Redesigning a nanobody against the tyrosine-lined patch of Immunity protein 51

The most distinctive residue of this site is a tyrosine on the target, Immunity protein 51 from Micromonospora. It sits in a loop beside a proline and a histidine, at the edge of a greasy strand surface. The structures and the binding outcomes described here are all computed, not measured in any experiment.

Target sequence: MLDDPATFAPFVLLEYPHAPGTYCLILTNEQMEEVAERFEEAGAEGNGHDWEALAEAVVQTREPGLADDLSFTSESGTFAVNSTNLDALRRLASILHSAYHDEALLSALLRDAGPDTSVR

The binder was a nanobody, numbered sequentially along the chain shown rather than by an antibody scheme.

Starting nanobody sequence: EVQLVESGGGLVQAGGSLRLSCVASGIRSISPFMAWYRQPPGNERDWVATIFMRDTYYADSVKGRFTVSRDNAKNTLYLQMNSLEPEDTATYYCWDYIRNIWGQGTLVTVSS

The two are predicted to dock like this:
Amino acid sequence: MLDDPATFAPFVLLEYPHAPGTYCLILTNEQMEEVAERFEEAGAEGNGHDWEALAEAVVQTREPGLADDLSFTSESGTFAVNSTNLDALRRLASILHSAYHDEALLSALLRDAGPDTSVR
Amino acid sequence: EVQLVESGGGLVQAGGSLRLSCVASGIRSISPFMAWYRQPPGNERDWVATIFMRDTYYADSVKGRFTVSRDNAKNTLYLQMNSLEPEDTATYYCWDYIRNIWGQGTLVTVSS
């Protein structure tokens, strides 16, 4: 673990064992289920693709300079974003961590992004 | 309480095969990020193989001989080990990257 596990919990930030210098930020299905209701209120399912769409929208509005450093590989059961820039992942993790633990913030971010958060 | 329990180790002749299992209990679904490590006698733990969602990765020393797989319905991670060599002798551990937990280990001994 690169940071204290509690720093961005329940997101996990790890370094790939087969590719040192490449990192991944992850949120799993069990943890996404804990907040799915907020996504459902916004017209989404709250799965890994929805978290990816939210993360993309957040980057576009708050940290557009990070976009070129991030490569999303999410599936329905897992939110996943990769980068060789650890600080970029830490900055994104901080925002998503805050949204995960603050229902009002999460709901506001989802409202600002709309039902189709895959578009700018 | 989440626990990982490895099994399937034992004594095998060089050239032989074994399949290791790692059963996860206390959870609804096995982690999408799991790995196998091994600790040869008197040495540090070495990475062997990783399964990362649908993708698999292998240490050079085992590539082509070992296959990692996962059965989500059984909450079980597998390591199929073929063409075993004496250098594969080690205690094998499964590792959950998400939950940061190790199994207890299963000993594999490959005789020449």

The tyrosine is target Tyr16, next to Pro17 and His18. Target strand residues Val12, Leu14, Cys24 and Ile26 form the greasy surface, Thr28 and Thr78 add a more polar margin, and Asn29, Glu30, Glu33 and Glu75 bring polarity and negative charge. In the starting model, binder Phe33, Phe52 and Ile98 covered the greasy strands, while Arg28, Arg54 and Arg99 paired with the acidic residues. Each variant below was compared with the baseline, meaning the best design so far.

The first variant carried Phe52Ile/Met53Leu/Tyr57Asn, all in CDR2. Phe52 had packed against target Tyr16, Cys24 and Ile26, Met53 against Glu75 and Thr78, and Tyr57 against His18. Together the mutations were expected to reduce affinity, so the baseline stood. Ile52 kept only Tyr16, Leu53 kept both its partners, and Asn57 added a hydrogen bond to His18. The smaller side chain at 52 probably covered less of the greasy surface, though the three effects were not separated.

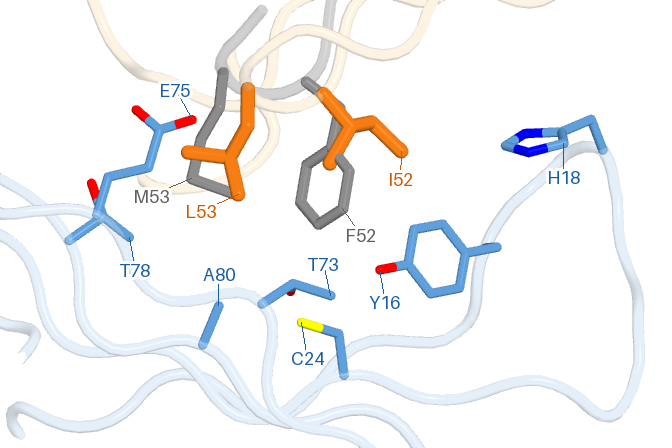
Binder mutations Phe52Ile and Met53Leu near target Tyr16, His18, Cys24, Thr73, Glu75, Thr78 and Ala80, with old side chains in gray, new ones in orange and target residues in blue. In every panel, a dashed line is a polar contact in that particular model; the description keeps to bonds found in a majority of the models.

Next came Met34Leu, a single mutation in CDR1 at a residue with no steady target contact. Computed binding went up, and Leu34 entered the baseline. It made no steady target contact either, so the contacts do not explain the gain; a subtle effect on packing inside the nanobody is possible.

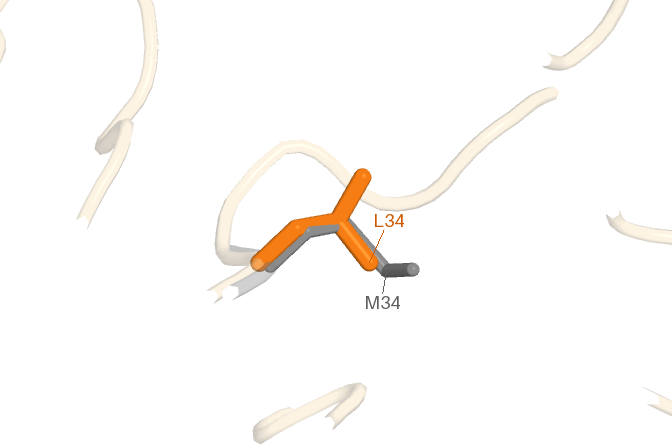
Binder mutation Met34Leu, with no target residue close enough to be drawn.

The following variant combined Arg28Tyr/Tyr57Gln/Ile98Gly. In the baseline, Arg28 formed a salt bridge with target Glu33, Tyr57 packed on His18, and Ile98 in CDR3 lay against Val12, Ile26 and Thr28. Computed binding went down sharply, and the baseline was kept. Tyr28 moved to Glu30, Gln57 stayed on His18, and Gly98 only grazed the three residues Ile98 had covered. The modelled binder also shifted, with Phe33 losing Leu14 and Tyr16. Glycine has no side chain to fill a greasy contact, a likely contributor, but the mutations came as a set.

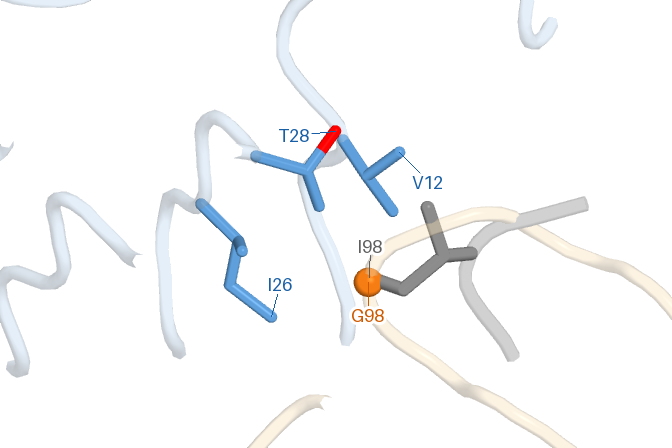
Binder mutation Ile98Gly near target Val12, Ile26 and Thr28.

Phe33Asn was then tested alone. Phe33, in CDR1, packed against target Leu14, Tyr16 and Ile26. This variant was expected to reduce affinity greatly, leaving the baseline as it was. Asn33 made only slight contact with Leu14 and Ile26, while Phe52 lost Cys24 and Ile26 and Trp47 lost Pro17. A polar amide is a poor match for a greasy patch, which probably accounts for much of the drop.

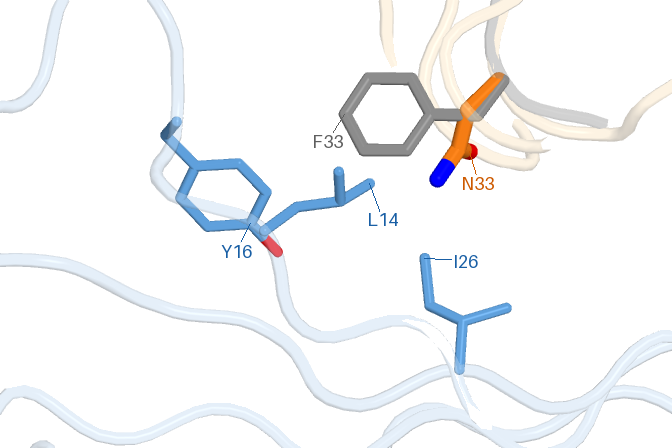
Binder mutation Phe33Asn near target Leu14, Tyr16 and Ile26.

Another set was Arg28Ile/Ser29Lys/Ile98Gly. Arg28 held its salt bridge with Glu33, Ser29 lightly brushed Glu30, and Ile98 covered Val12, Ile26 and Thr28. Computed binding went down, so none of the three was carried forward. Ile28 had no steady partner, Lys29 made only light contact with Asn29 and Glu30, and Gly98 left its greasy neighbors thinly covered. Lost charge pairing and lost greasy cover may both have mattered; the set cannot apportion them.

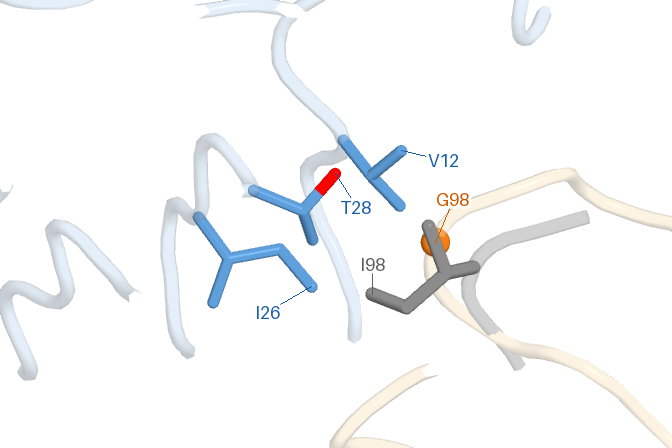
Binder mutation Ile98Gly near target Val12, Ile26 and Thr28, from the set that also changed positions 28 and 29.

Pro32Leu changed one CDR1 residue that packed on target Thr28. The variant was expected to reduce affinity, and proline stayed in the baseline. Leu32 lost Thr28 and touched Thr78 only lightly. Nearby, Phe33 gave up Leu14 and Tyr16 for Thr78, and Phe52 exchanged Cys24 for Leu14. Leucine is more flexible than proline, which may have let the neighboring contacts rearrange.

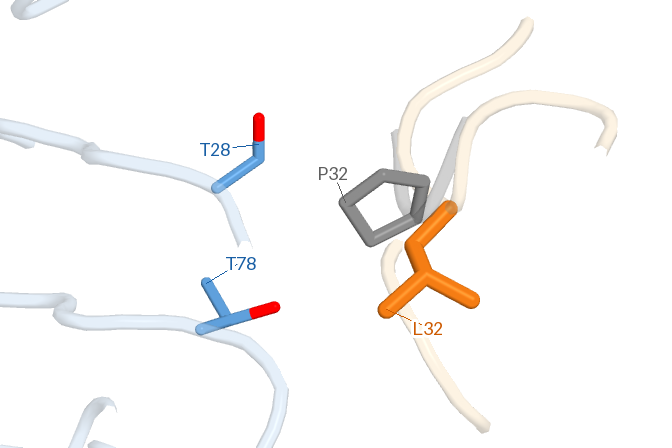
Binder mutation Pro32Leu near target Thr28 and Thr78.

The next variant paired Ser29Tyr/Phe33Leu in CDR1. Ser29 had barely met Glu30, whereas Phe33 spanned Leu14, Tyr16 and Ile26. Computed binding went up, and both mutations joined the baseline. Tyr29 packed against Asn29, Glu30 and Glu33 and formed a hydrogen bond to Glu33; Leu33 kept only Leu14, while Pro32 gained Thr78. The larger, hydrogen-bonding side chain at 29 may have outweighed the contacts given up at 33, but the pair was not separated here.

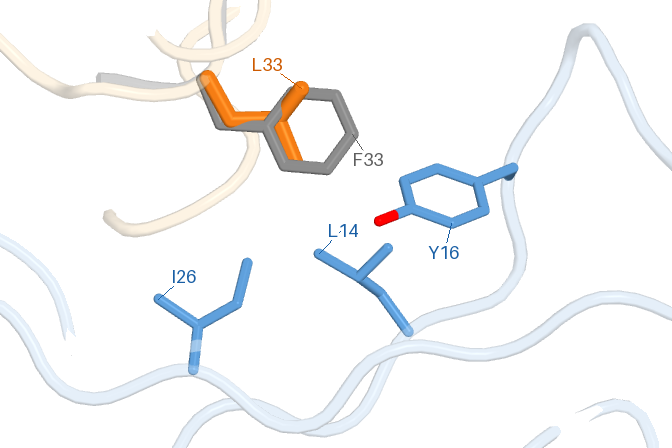
Binder mutation Phe33Leu near target Leu14, Tyr16 and Ile26.

Leu33Ile/Tyr97Trp/Arg99Gly followed. Leu33 packed on target Leu14, Tyr97 on Leu14 and Pro17, and Arg99 formed a salt bridge with Glu30. A large drop in affinity was expected, and the baseline did not change. Ile33 moved to Pro17, Trp97 kept Leu14 but lost Pro17, and Gly99 had no steady contact. Tyr29 also lost its contacts with Asn29 and Glu33. Removing the arginine's charge beside an acidic residue may have contributed, along with the displaced greasy contacts.

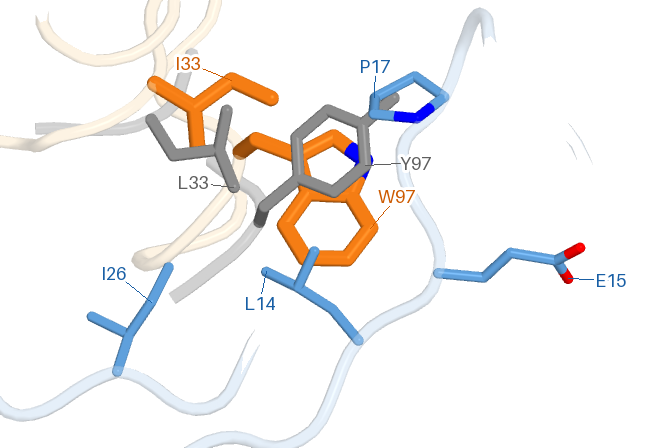
Binder mutations Leu33Ile and Tyr97Trp near target Leu14, Glu15, Pro17 and Ile26.

Tyr97Phe altered a single CDR3 residue, which sat against Leu14 and Pro17. It was expected to enhance affinity, and Phe97 became part of the baseline. The new ring kept both partners. Losing a polar hydroxyl in largely greasy surroundings is a plausible reason, since the contacts themselves did not change.

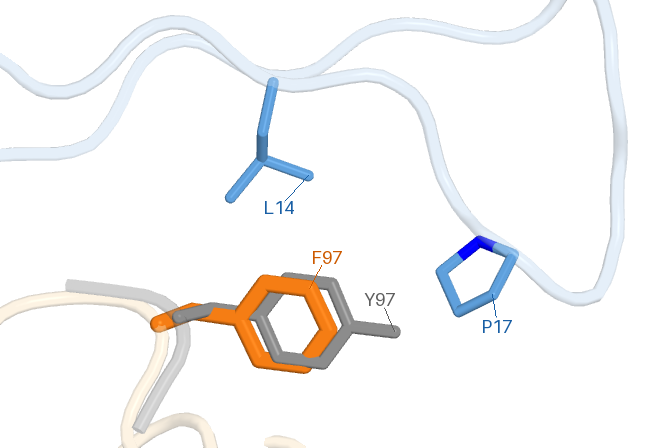
Binder mutation Tyr97Phe near target Leu14 and Pro17.

Attention returned to position 29 with Tyr29Val. The tyrosine packed against Asn29, Glu30 and Glu33 and hydrogen-bonded to Glu33. Computed binding stayed about level, so the baseline kept tyrosine. Val29 retained only a light touch on Glu30, which suggests that the tyrosine's extra contacts contributed little overall.

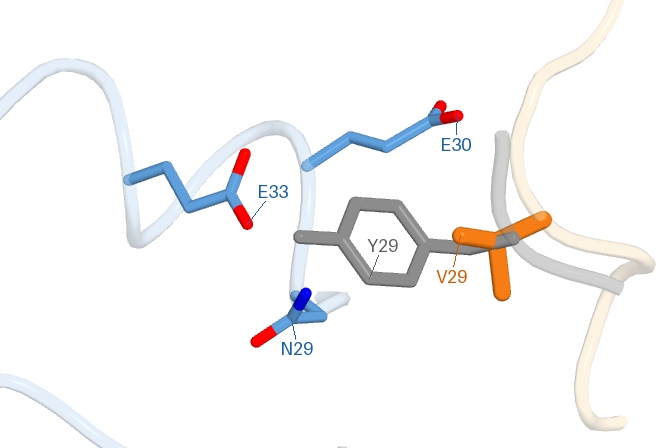
Binder mutation Tyr29Val near target Asn29, Glu30 and Glu33.

Ile30Leu/Leu33Met/Phe97Tyr was tried as a set. Ile30 had no steady target contact, Leu33 packed on Leu14, and Phe97 on Leu14 and Pro17. Affinity was expected to be essentially unchanged, and the set was not adopted. Leu30 remained without a steady partner, Met33 kept Leu14 and added Tyr16, and Tyr97 held both of its partners. The greasy cover was largely preserved, consistent with the level result, although small opposing effects could be hidden.

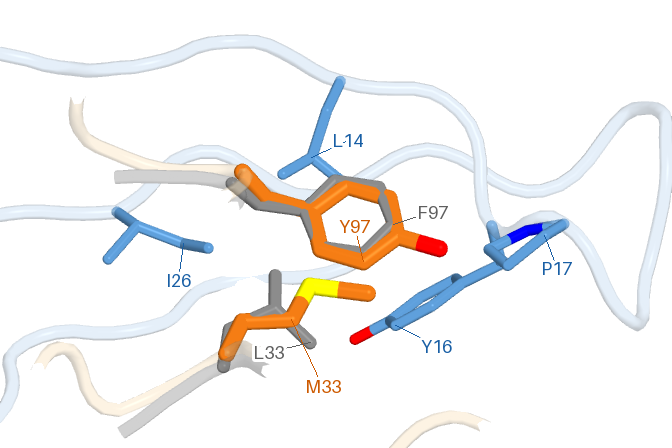
Binder mutations Leu33Met and Phe97Tyr near target Leu14, Tyr16, Pro17 and Ile26.

Tyr29Phe removed the hydroxyl from a residue that touched Asn29, Glu30 and Glu33 and hydrogen-bonded to Glu33. The computed effect was negligible; tyrosine remained. Phe29 still packed on Asn29 and Glu30 but lost Glu33. The hydrogen bond therefore seems to have added little net benefit.

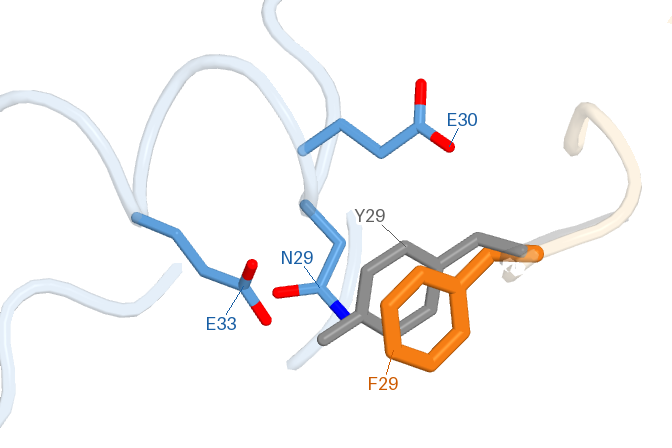
Binder mutation Tyr29Phe near target Asn29, Glu30 and Glu33.

In CDR2, Phe52Met replaced the aromatic residue lying against Tyr16, Cys24 and Ile26. No real change in affinity was expected, and phenylalanine was retained. Met52 kept steady contact only with Ile26. Its greasy, flexible side chain may have made up for the lost ring, though the shorter contact list does not show how.

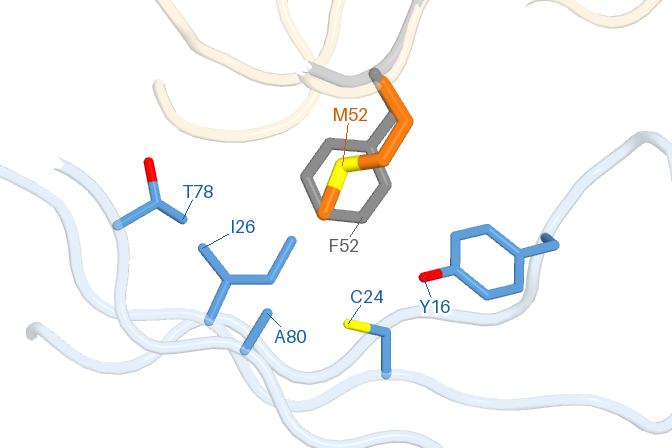
Binder mutation Phe52Met near target Tyr16, Cys24, Ile26, Thr78 and Ala80.

Tyr29Asn put a small polar side chain where tyrosine had met Asn29, Glu30 and Glu33, with its hydrogen bond to Glu33. Computed binding barely moved, and the baseline was unchanged. Asn29 of the binder only brushed target Glu30, again suggesting that this edge of the interface was tolerant.

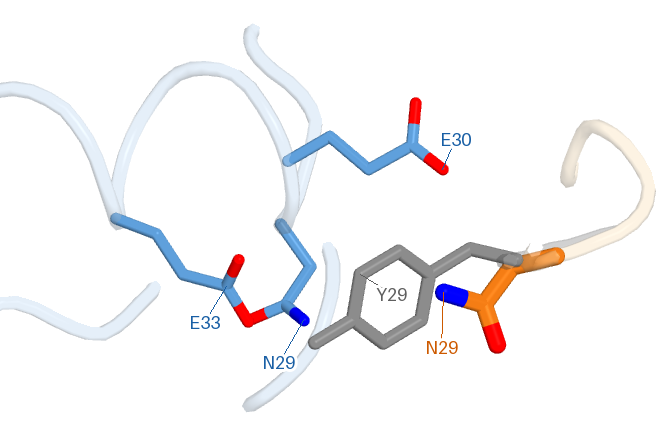
Binder mutation Tyr29Asn near target Asn29, Glu30 and Glu33.

With Tyr29Arg, the same tyrosine and its same contacts gave way to a positive charge. Affinity was expected to stay about where it was, so the mutation was not carried forward. Arg29 packed on target Asn29, made a backbone hydrogen bond to Glu30 and formed a salt bridge with Glu33. Arg28 already paired with Glu33, so a second positive charge may have been partly redundant.

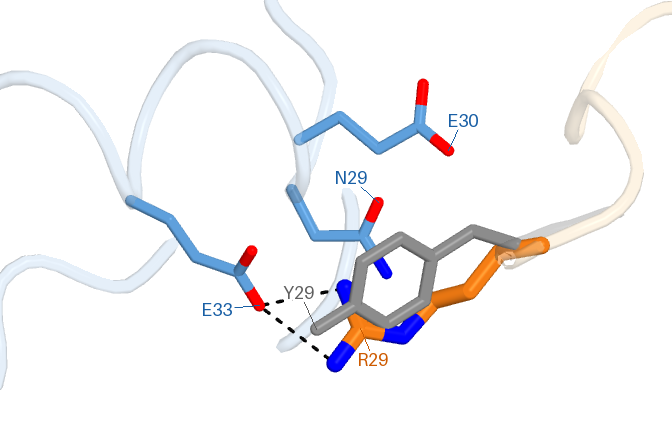
Binder mutation Tyr29Arg near target Asn29, Glu30 and Glu33.

Arg28Ser/Leu33Met/Asn100Arg spanned CDR1 and CDR3. Arg28 formed the salt bridge with Glu33, Leu33 packed on Leu14, and Asn100 had no steady target contact. Computed binding went up, and all three mutations entered the baseline. Ser28 had no steady partner, Met33 reached both Leu14 and Tyr16, and Arg100 packed against Pro5. The added contacts at 33 and 100 may have more than offset the lost charge pair, but no single mutation can claim the gain.

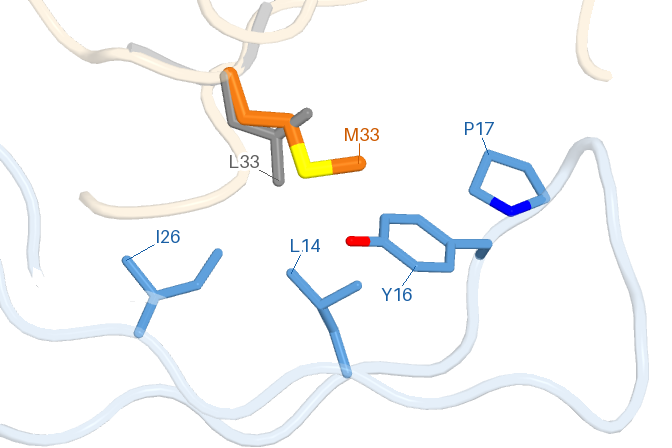
Binder mutation Leu33Met near target Leu14, Tyr16, Pro17 and Ile26.

Pro32Gln/Met33Tyr then changed adjacent CDR1 residues. Pro32 packed on Thr28 and Thr78, and Met33 on Leu14 and Tyr16. The pair was expected to reduce affinity, and the baseline held. Gln32 found no steady contact, and Tyr33 packed on Ile26 instead of its former partners. Phe52 lost Cys24 and Ile26, and Met53 lost Glu75. The bulkier, more polar tyrosine may have disturbed the greasy packing, though glutamine's share is unknown.

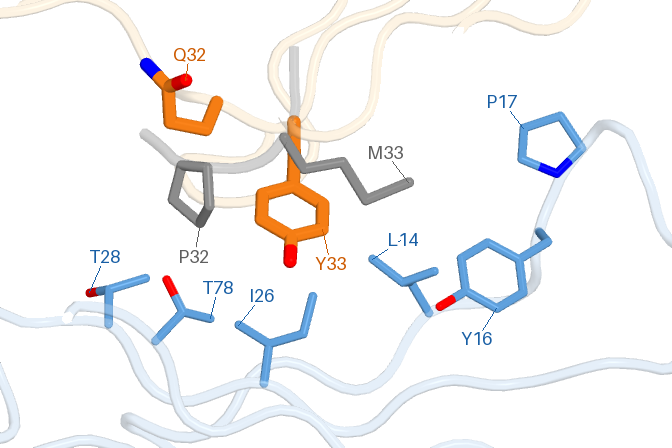
Binder mutations Pro32Gln and Met33Tyr near target Leu14, Tyr16, Pro17, Ile26, Thr28 and Thr78.

Arg99Tyr replaced a CDR3 residue that, in this baseline, only grazed Glu30. Computed binding was about the same, and arginine stayed. Tyr99 formed a hydrogen bond to Glu30, which may have compensated for losing a positive charge near that acid.

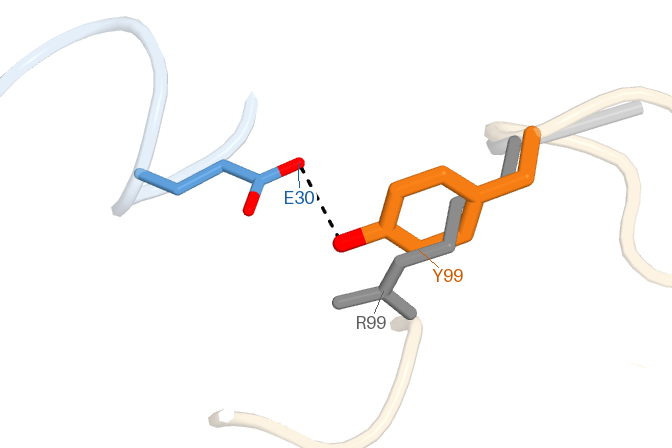
Binder mutation Arg99Tyr near target Glu30.

The best design overall was therefore the baseline built from Met34Leu, Ser29Tyr, Tyr97Phe, Arg28Ser, Phe33Met and Asn100Arg, counted from the starting nanobody. Its affinity was expected to be far higher than that of the start.

Best design sequence: EVQLVESGGGLVQAGGSLRLSCVASGISYISPMLAWYRQPPGNERDWVATIFMRDTYYADSVKGRFTVSRDNAKNTLYLQMNSLEPEDTATYYCWDFIRRIWGQGTLVTVSS

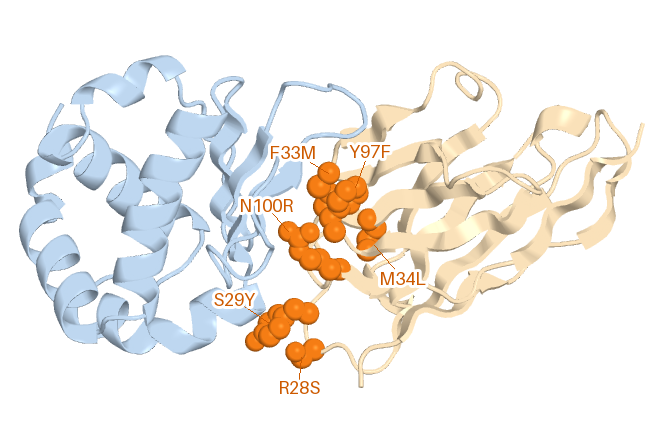
The whole final complex, with the target in pale blue, the binder in pale orange and the side chains that differ from the start as orange spheres.

What the predictions favor is a greasy center with a tolerant polar edge. Position 33 should stay nonpolar: leucine and methionine both appeared in improved designs, while asparagine alone was strongly unfavorable. Isoleucine and tyrosine there came only in weaker sets, so their own effects remain open. Position 52 wants a sizeable greasy side chain; phenylalanine and methionine were about equal, and isoleucine was tested only in a weaker set. At 98, isoleucine covers Val12, Ile26 and Thr28, and both sets with glycine fell, so emptying that position looks risky. At 97, phenylalanine improved on tyrosine, although a later set restoring tyrosine was about level; tryptophan was not tested alone.

Proline at 32 is worth keeping beside Thr28 and Thr78, since leucine alone was unfavorable. Trp47 and Tyr57 cover His18, and Met53 sits by Glu75 and Thr78, but no variant isolated these positions. Position 29 accepts tyrosine, phenylalanine, valine, asparagine or arginine with little expected difference. Charge pairing at the acidic edge appears negotiable: the salt bridge from 28 was lost within an improved set, and tyrosine could replace arginine at 99. Arginine at 100, resting on Pro5, is promising but unproven on its own. Above all, the predictions advise against placing small or polar side chains over the Leu14 and Ile26 surface.